# Designing a nanobody against a resolvase HTH domain

The target is a resolvase helix-turn-helix (HTH) domain-containing protein from Caligus rogercresseyi, possibly just one domain of it. The site lies in its C-terminal portion, on helices and adjoining loops.

Target sequence: MSSERDRRLQVRALLDSGQTPTEIACQLGISRKTVYNVKAGGVERKVGSGGKRTLDEEEVIRAIEEDPLKSLRSHARDMGIPKSTLVDNVKKIGGRS

Starting nanobody: QVQLVESGGGLVQAGDSLTLSCAASGRTSSISSMGWFRQHPGKEREFVASIILIIDITYYADSVKGRFTISRDDVKNMVYLQMNSLKPEDTAVYYCAASRSLRRPRSVENYDYWGQGTQVTVSS

This is the structural model for those sequences.
């Protein structure tokens, strides 16, 4: 329960249930900033500028799913990857049957 | 937490056009994709069309390509299915569906929310 990965999964689950960042922070005993970082699809640090295949594909898709109203350009900027890389990931995942 | 309401169904003649609408309400900010499915009598629901909202990529079943168009209006939280050149085999109950996931937009199993369905009947 105390691992960073486990905490991020807990926060993700509560966000998916519709709870607000303030409620989640209170329930889990963590800062609102921590909850917002998970909500934004990760910490404020950027994903590296390496090739598309070195990115964690799951992190990219999850970040988009966590904030679907945020523009494509804003997502790409916040992740630190080219917009075209982001589009390729979405097409690849959405195209799978 | 998401409600979907279809409208626009009815009885038309072969060759006619019809527009279905789907109004989404509730926690719609969590929706990543939307789609239309249909169910013929005695059959399972089958994919018709879907759209990935962030990049407006659309998918269509082969049987409707060139005749049907999915579109959306972000301001109104509406998704539309424009159906042209309707055929008797298009007769079915049409369902609007929404998903929090970007994955497998053609698969009925990936959709979390469903409308009540609207009947479309195409007579010859």
């Amino acid at each position: 329960m105390s691992s960073e990965r486990d905490r991020r999964l807990q926060v993700r689950a509560l966000l998916d249930s519709g709870q607000t960042p303030t409620e989640i922070a209170c329930q889990l005993g963590i800062s609102r900033k921590t909850v917002y970082n998970v909500k934004a699809g990760g910490v404020e640090r950027k994903v590296g500028s390496g090739g598309k295949r070195t990115l964690d594909e799951e992190e990219v898709i999850r970040a988009i799913e966590e904030d679907p109203l945020k523009s494509l350009r804003s997502h790409a900027r916040d992740m630190g990857i080219p917009k075209s890389t982001l589009v390729d990931n979405v097409k690849k995942i959405g195209g799978r049957s | 937490q998401v409600q979907l309401v279809e409208s626009g169904g009815g009885l038309v003649q072969a060759g006619d056009s019809l527009t279905l609408s789907c109004a989404a309400s509730g926690r719609t900010s969590s929706i990543s994709s939307m789609g239309w499915f249909r169910q013929h009598p005695g059959k399972e629901r089958e994919f018709v069309a879907s759209i990935i909202l962030i990049i407006d990529i659309t998918y269509y079943a082969d049987s409707v390509k060139g005749r049907f168009t999915i579109s959306r209006d972000d301001v109104k939280n509406m998704v539309y299915l424009q159906m042209n050149s309707l055929k008797p085999e298009d007769t079915a109950v049409y369902y609007c569906a929404a998903s929090r996931s970007l994955r497998r937009p053609r698969s009925v199993e990936n959709y979390d929310y469903w409308g009540q369905g609207t009947q479309v009947t195409v007579s010859s």

Numbering is sequential along each chain, with no antibody scheme applied. All structures and outcomes here are computed, and none has been checked by experiment. Each candidate is built on and compared with the template, the best design so far. Mutations are always in the binder.

## 1. S29D+R100F

S29 lies in CDR1 and R100 in CDR3. The starting design has no reliable pose, so neither has assignable contacts. When it comes to S29D+R100F, predicted binding gets worse. The pose remains uncertain, leaving no structural explanation.

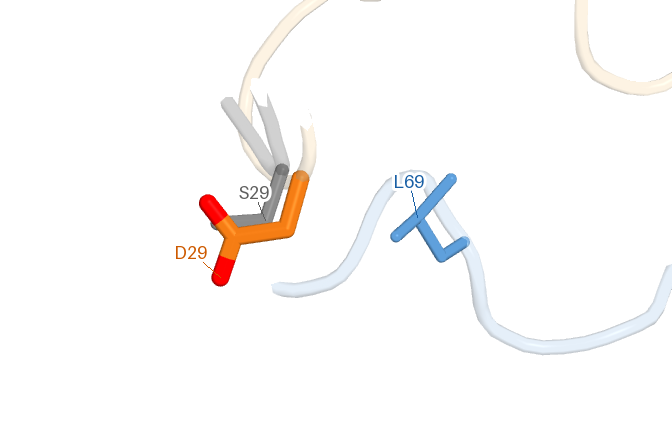
S29D beside target L69, with the old binder overlaid on the new pose (old side chain gray, new orange, target residues blue). Here and below, any dashes link polar atoms that lie close in one sampled model; the text follows the consensus of the predictions, so the two can differ.

## 2. Y59T

Y59, in CDR2, likewise has no established partner. Y59T is predicted to be unfavorable for binding. With neither version placed reliably, the cost of losing the ring is unexplained.

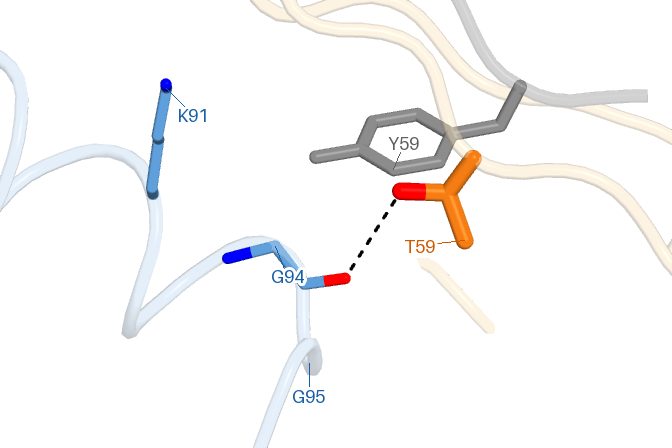
Y59T with target K91, G94 and G95.

## 3. S101T+R103H

Both residues sit in CDR3, with contacts still undefined. With S101T+R103H, modelled binding improves, giving a new template. A credible pose appears: T101 hydrogen-bonds to target E65, while H103 hydrogen-bonds to E58 and rests against I93. Together they may anchor the loop by pairing with acidic side chains.

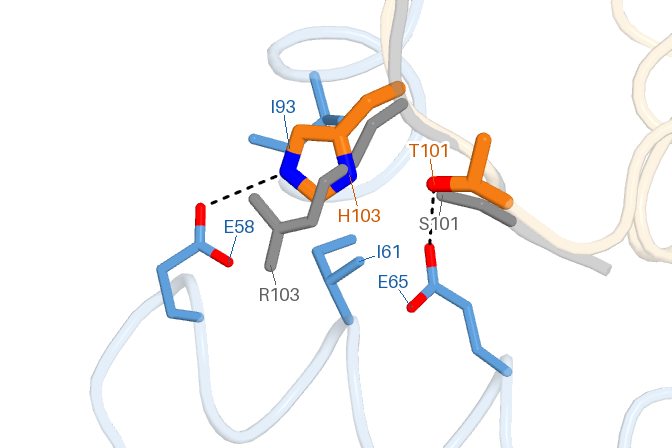
S101T+R103H with target E58, I61, E65 and I93.

## 4. S29K+L102W

S29 hydrogen-bonds to target E23 and touches L69. In CDR3, L102 lies against target I61, I64 and E65, with a backbone hydrogen bond to E65. Were the binder to take on S29K+L102W, the predicted result would be a large loss of binding. No reliable pose survives. Tryptophan may crowd the patch, though the lysine could also be responsible.

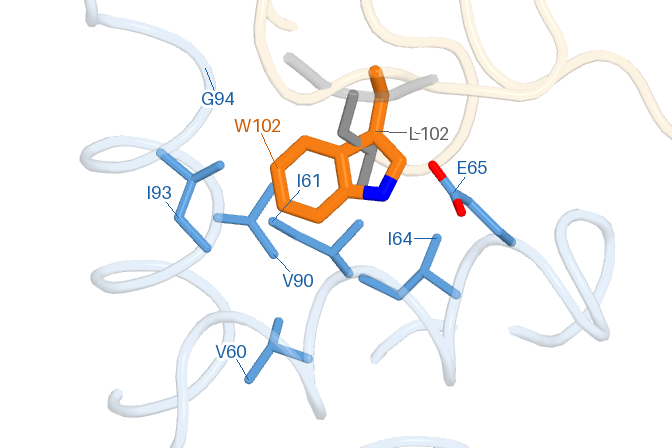
L102W with target I61, I64, E65 and V90.

## 5. T101V+L102R

T101 bonds to target E65, and L102 covers I61 and I64. For T101V+L102R, computed binding gets much worse, and the pose becomes uncertain. Valine lacks the bonding hydroxyl and arginine brings charge to a hydrophobic patch; either could be costly.

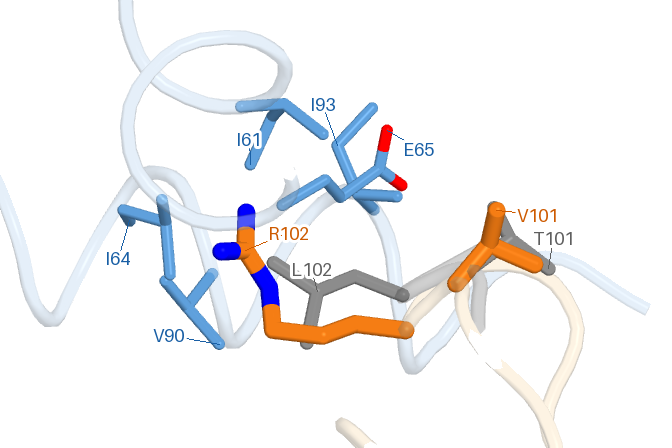
T101V+L102R overlaid on the earlier pose, with target I61, I64 and E65.

## 6. R104I

R104, in CDR3, leans on target S97. R104I is predicted to be strongly unfavorable. The model no longer places the binder reliably, which that modest contact does not readily explain.

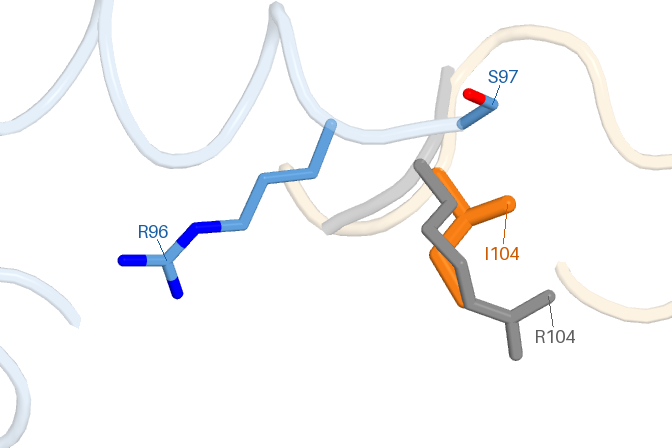
R104I overlaid on the earlier pose, with target R96 and S97.

## 7. Y59E

Y59 now rests on target G94. With Y59E, modelled binding deteriorates sharply, and no dependable pose remains. Glycine leaves backbone exposed, which an aromatic ring probably covers better than either glutamate or the earlier threonine.

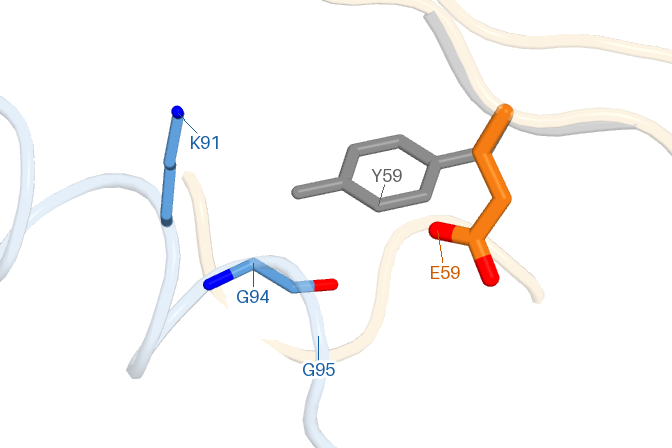
Y59E overlaid on the earlier pose, with target K91, G94 and G95.

## 8. S30R+P105V

S30, in CDR1, grazes target P68, and P105, in CDR3, sits against G94. Adopting S30R+P105V brings a large predicted improvement, and this becomes the template.

R30 forms a salt bridge with target E66, bonds to the G18 backbone and touches T20. V105 keeps the G94 contact and adds a backbone-to-backbone hydrogen bond there, plausibly using the amide hydrogen that proline lacks. Binder L102 also pairs with the G94 backbone, Y59 bonds to the K91 backbone, and I52 meets V90. The two mutations' contributions cannot be separated.

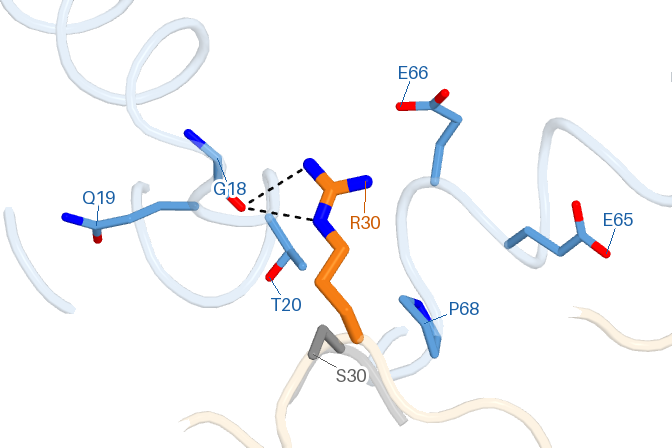
S30R with target G18, T20, E66 and P68.

## 9. R27K+R30G

In CDR1, R27 brushes target S17, G18 and Q19, while R30 engages G18, T20 and E66. When it comes to R27K+R30G, predicted binding gets far worse. K27 finds no stable partner, G30 only skims P68, and binder T101 loses its bond to E65. Removing the salt bridge may contribute, though neither mutation is tested alone.

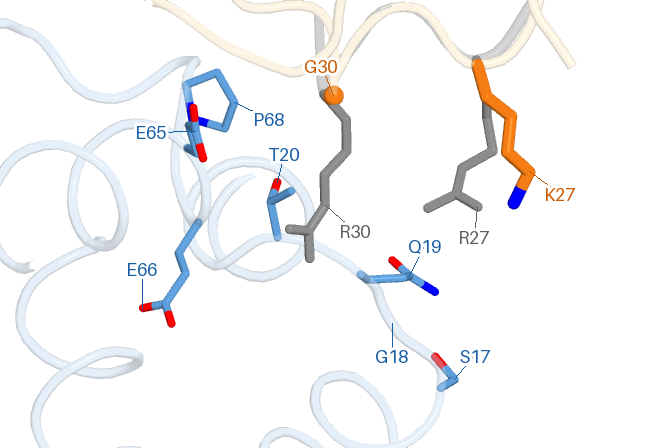
R27K+R30G with target S17, G18, Q19, T20 and E66.

## 10. R104Y

R104 now pairs backbones with target I93 and lies along R96 and S97. R104Y is unfavorable for modelled binding. Tyrosine keeps both packing contacts but loses the backbone bond. Arginine's long, flexible side chain may let the loop settle better than tyrosine or isoleucine does.

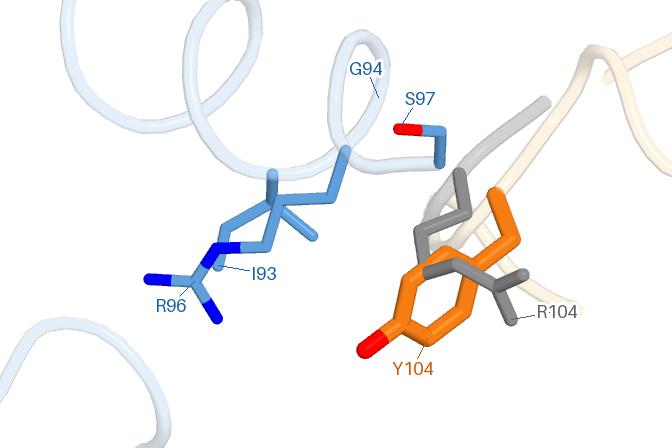
R104Y with target I93, R96 and S97.

## 11. I57E

I57, in CDR2, contacts target K91. With I57E, computed binding improves, and the mutation is carried forward. Glutamate preserves the packing and adds a salt bridge to K91. This charge pairing apparently outweighs the loss of binder S29's bond to E23 and R30's contacts with G18 and T20.

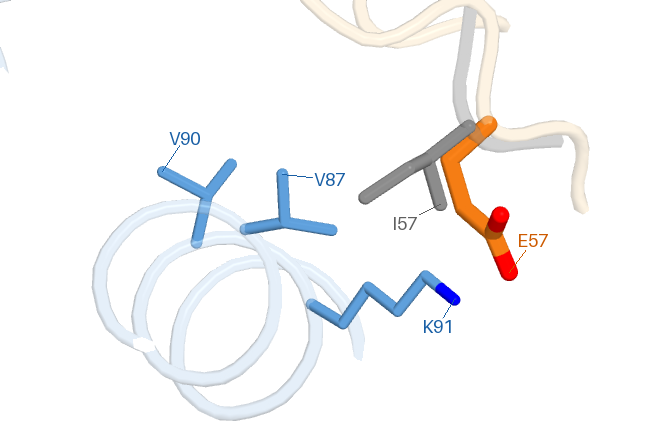
I57E with target V87, V90 and K91.

## 12. R104P

R104 still engages target I93, R96 and S97. Were the binder to take on R104P, a large loss of binding would be expected. Proline touches only R96 and cannot donate a backbone hydrogen bond. Binder T101, L102 and H103 lose their bonds to E65, G94 and E58, respectively, suggesting a distorted CDR3. The CDR1 contacts lost with I57E return but do not compensate.

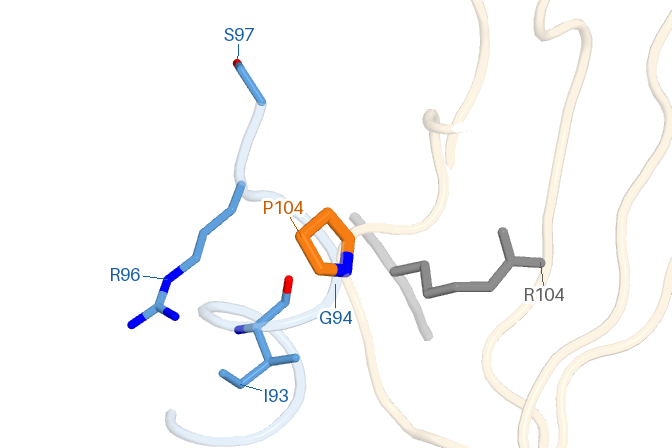
R104P with target I93, G94, R96 and S97.

## 13. I54L+L102P

I54, in CDR2, touches target I64 and L72. L102 contacts I61, I64, E65 and V90, with backbone bonds to E65 and G94. For I54L+L102P, predicted binding gets better, and the pair enters the template.

L54 additionally reaches target H75, while P102 retains I61, I64 and the G94 bond. Binder I55, Y59 and T101 gain packing against K91, G94 and E65, respectively, although H103 loses its E58 bond. Leucine's reach, proline's rigidity or both may improve the fit.

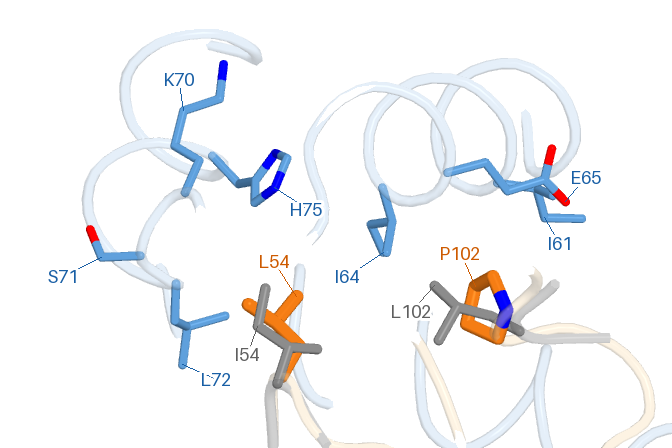
I54L+L102P with target I61, I64, L72 and H75.

## 14. L54E+R104L

L54 nestles against target I64, L72 and H75. R104 bonds to the I93 and S97 backbones and lies along R96. L54E+R104L is predicted to be highly unfavorable, and leaves no trustworthy pose. Burying glutamate is probably costly, but every earlier replacement of R104 also hurts, so the cause is ambiguous.

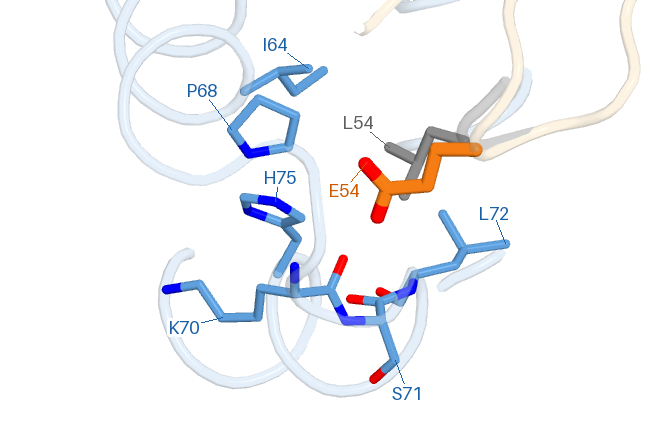
L54E overlaid on the earlier pose, with target I64, L72 and H75.

## 15. I55V+P102G

I55, in CDR2, spans target L72, V87, V90 and K91. P102 covers I61 and I64 and bonds to G94. With I55V+P102G, modelled binding deteriorates steeply, and the pose is no longer reliable. Both mutations remove hydrophobic surface, and glycine may also loosen CDR3.

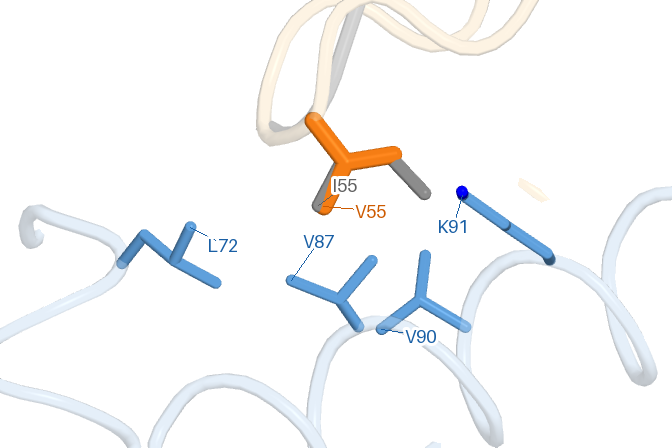
I55V with target L72, V87, V90 and K91.

## 16. S32A

S32, in CDR1, makes only glancing contact with target I64, E65 and P68. Were the binder to take on S32A, predicted binding would be about unchanged. Alanine settles against P68, suggesting that the hydroxyl matters little. The template keeps serine.

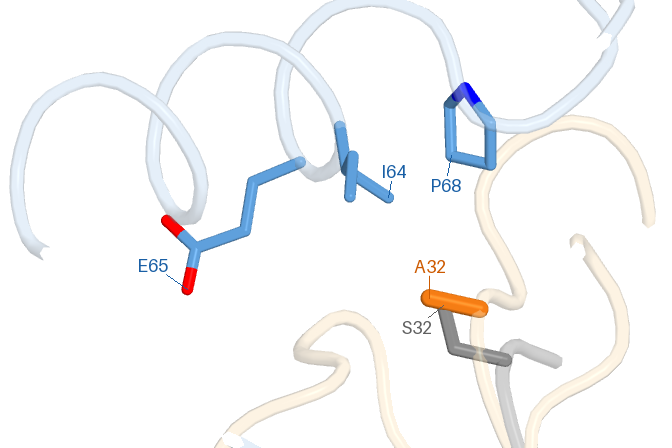
S32A with target I64, E65 and P68.

## What this target wants

The best design is candidate 13, carrying S30R+I54L+I57E+S101T+L102P+R103H+P105V. It has a confidently modelled interface and is predicted to bind far better than the start.

Final sequence: QVQLVESGGGLVQAGDSLTLSCAASGRTSRISSMGWFRQHPGKEREFVASIILLIDETYYADSVKGRFTISRDDVKNMVYLQMNSLKPEDTAVYYCAASRTPHRVRSVENYDYWGQGTQVTVSS

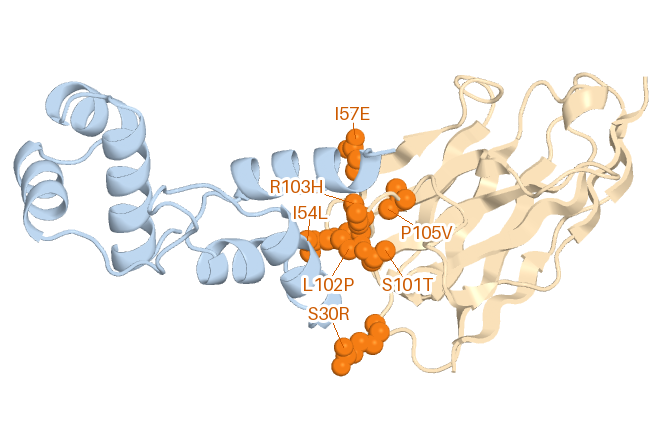
The final complex, with the target pale blue, the binder pale orange and mutated side chains as orange spheres.

The predictions favor medium-sized hydrophobic side chains at binder positions 52, 54, 55 and 102, covering target I61, I64, L72, V87 and V90. Around this patch, they favor an acid at 57 for target K91, a hydroxyl at 101 for E65, and histidine at 103 against I61 and I93.

Target I93 through S97 offers backbone hydrogen bonds, taken up by binder P102, R104, V105 and R106, while Y59 covers G94 and G95. R30 arrives in a favorable pair, but its contacts do not persist in the final model.

The predictions argue against replacing Y59 or R104. Less certainly, since these changes come in pairs, they disfavor charge at 54 or 102, extra bulk at 102, and shrinking the side chains at 55 and 102.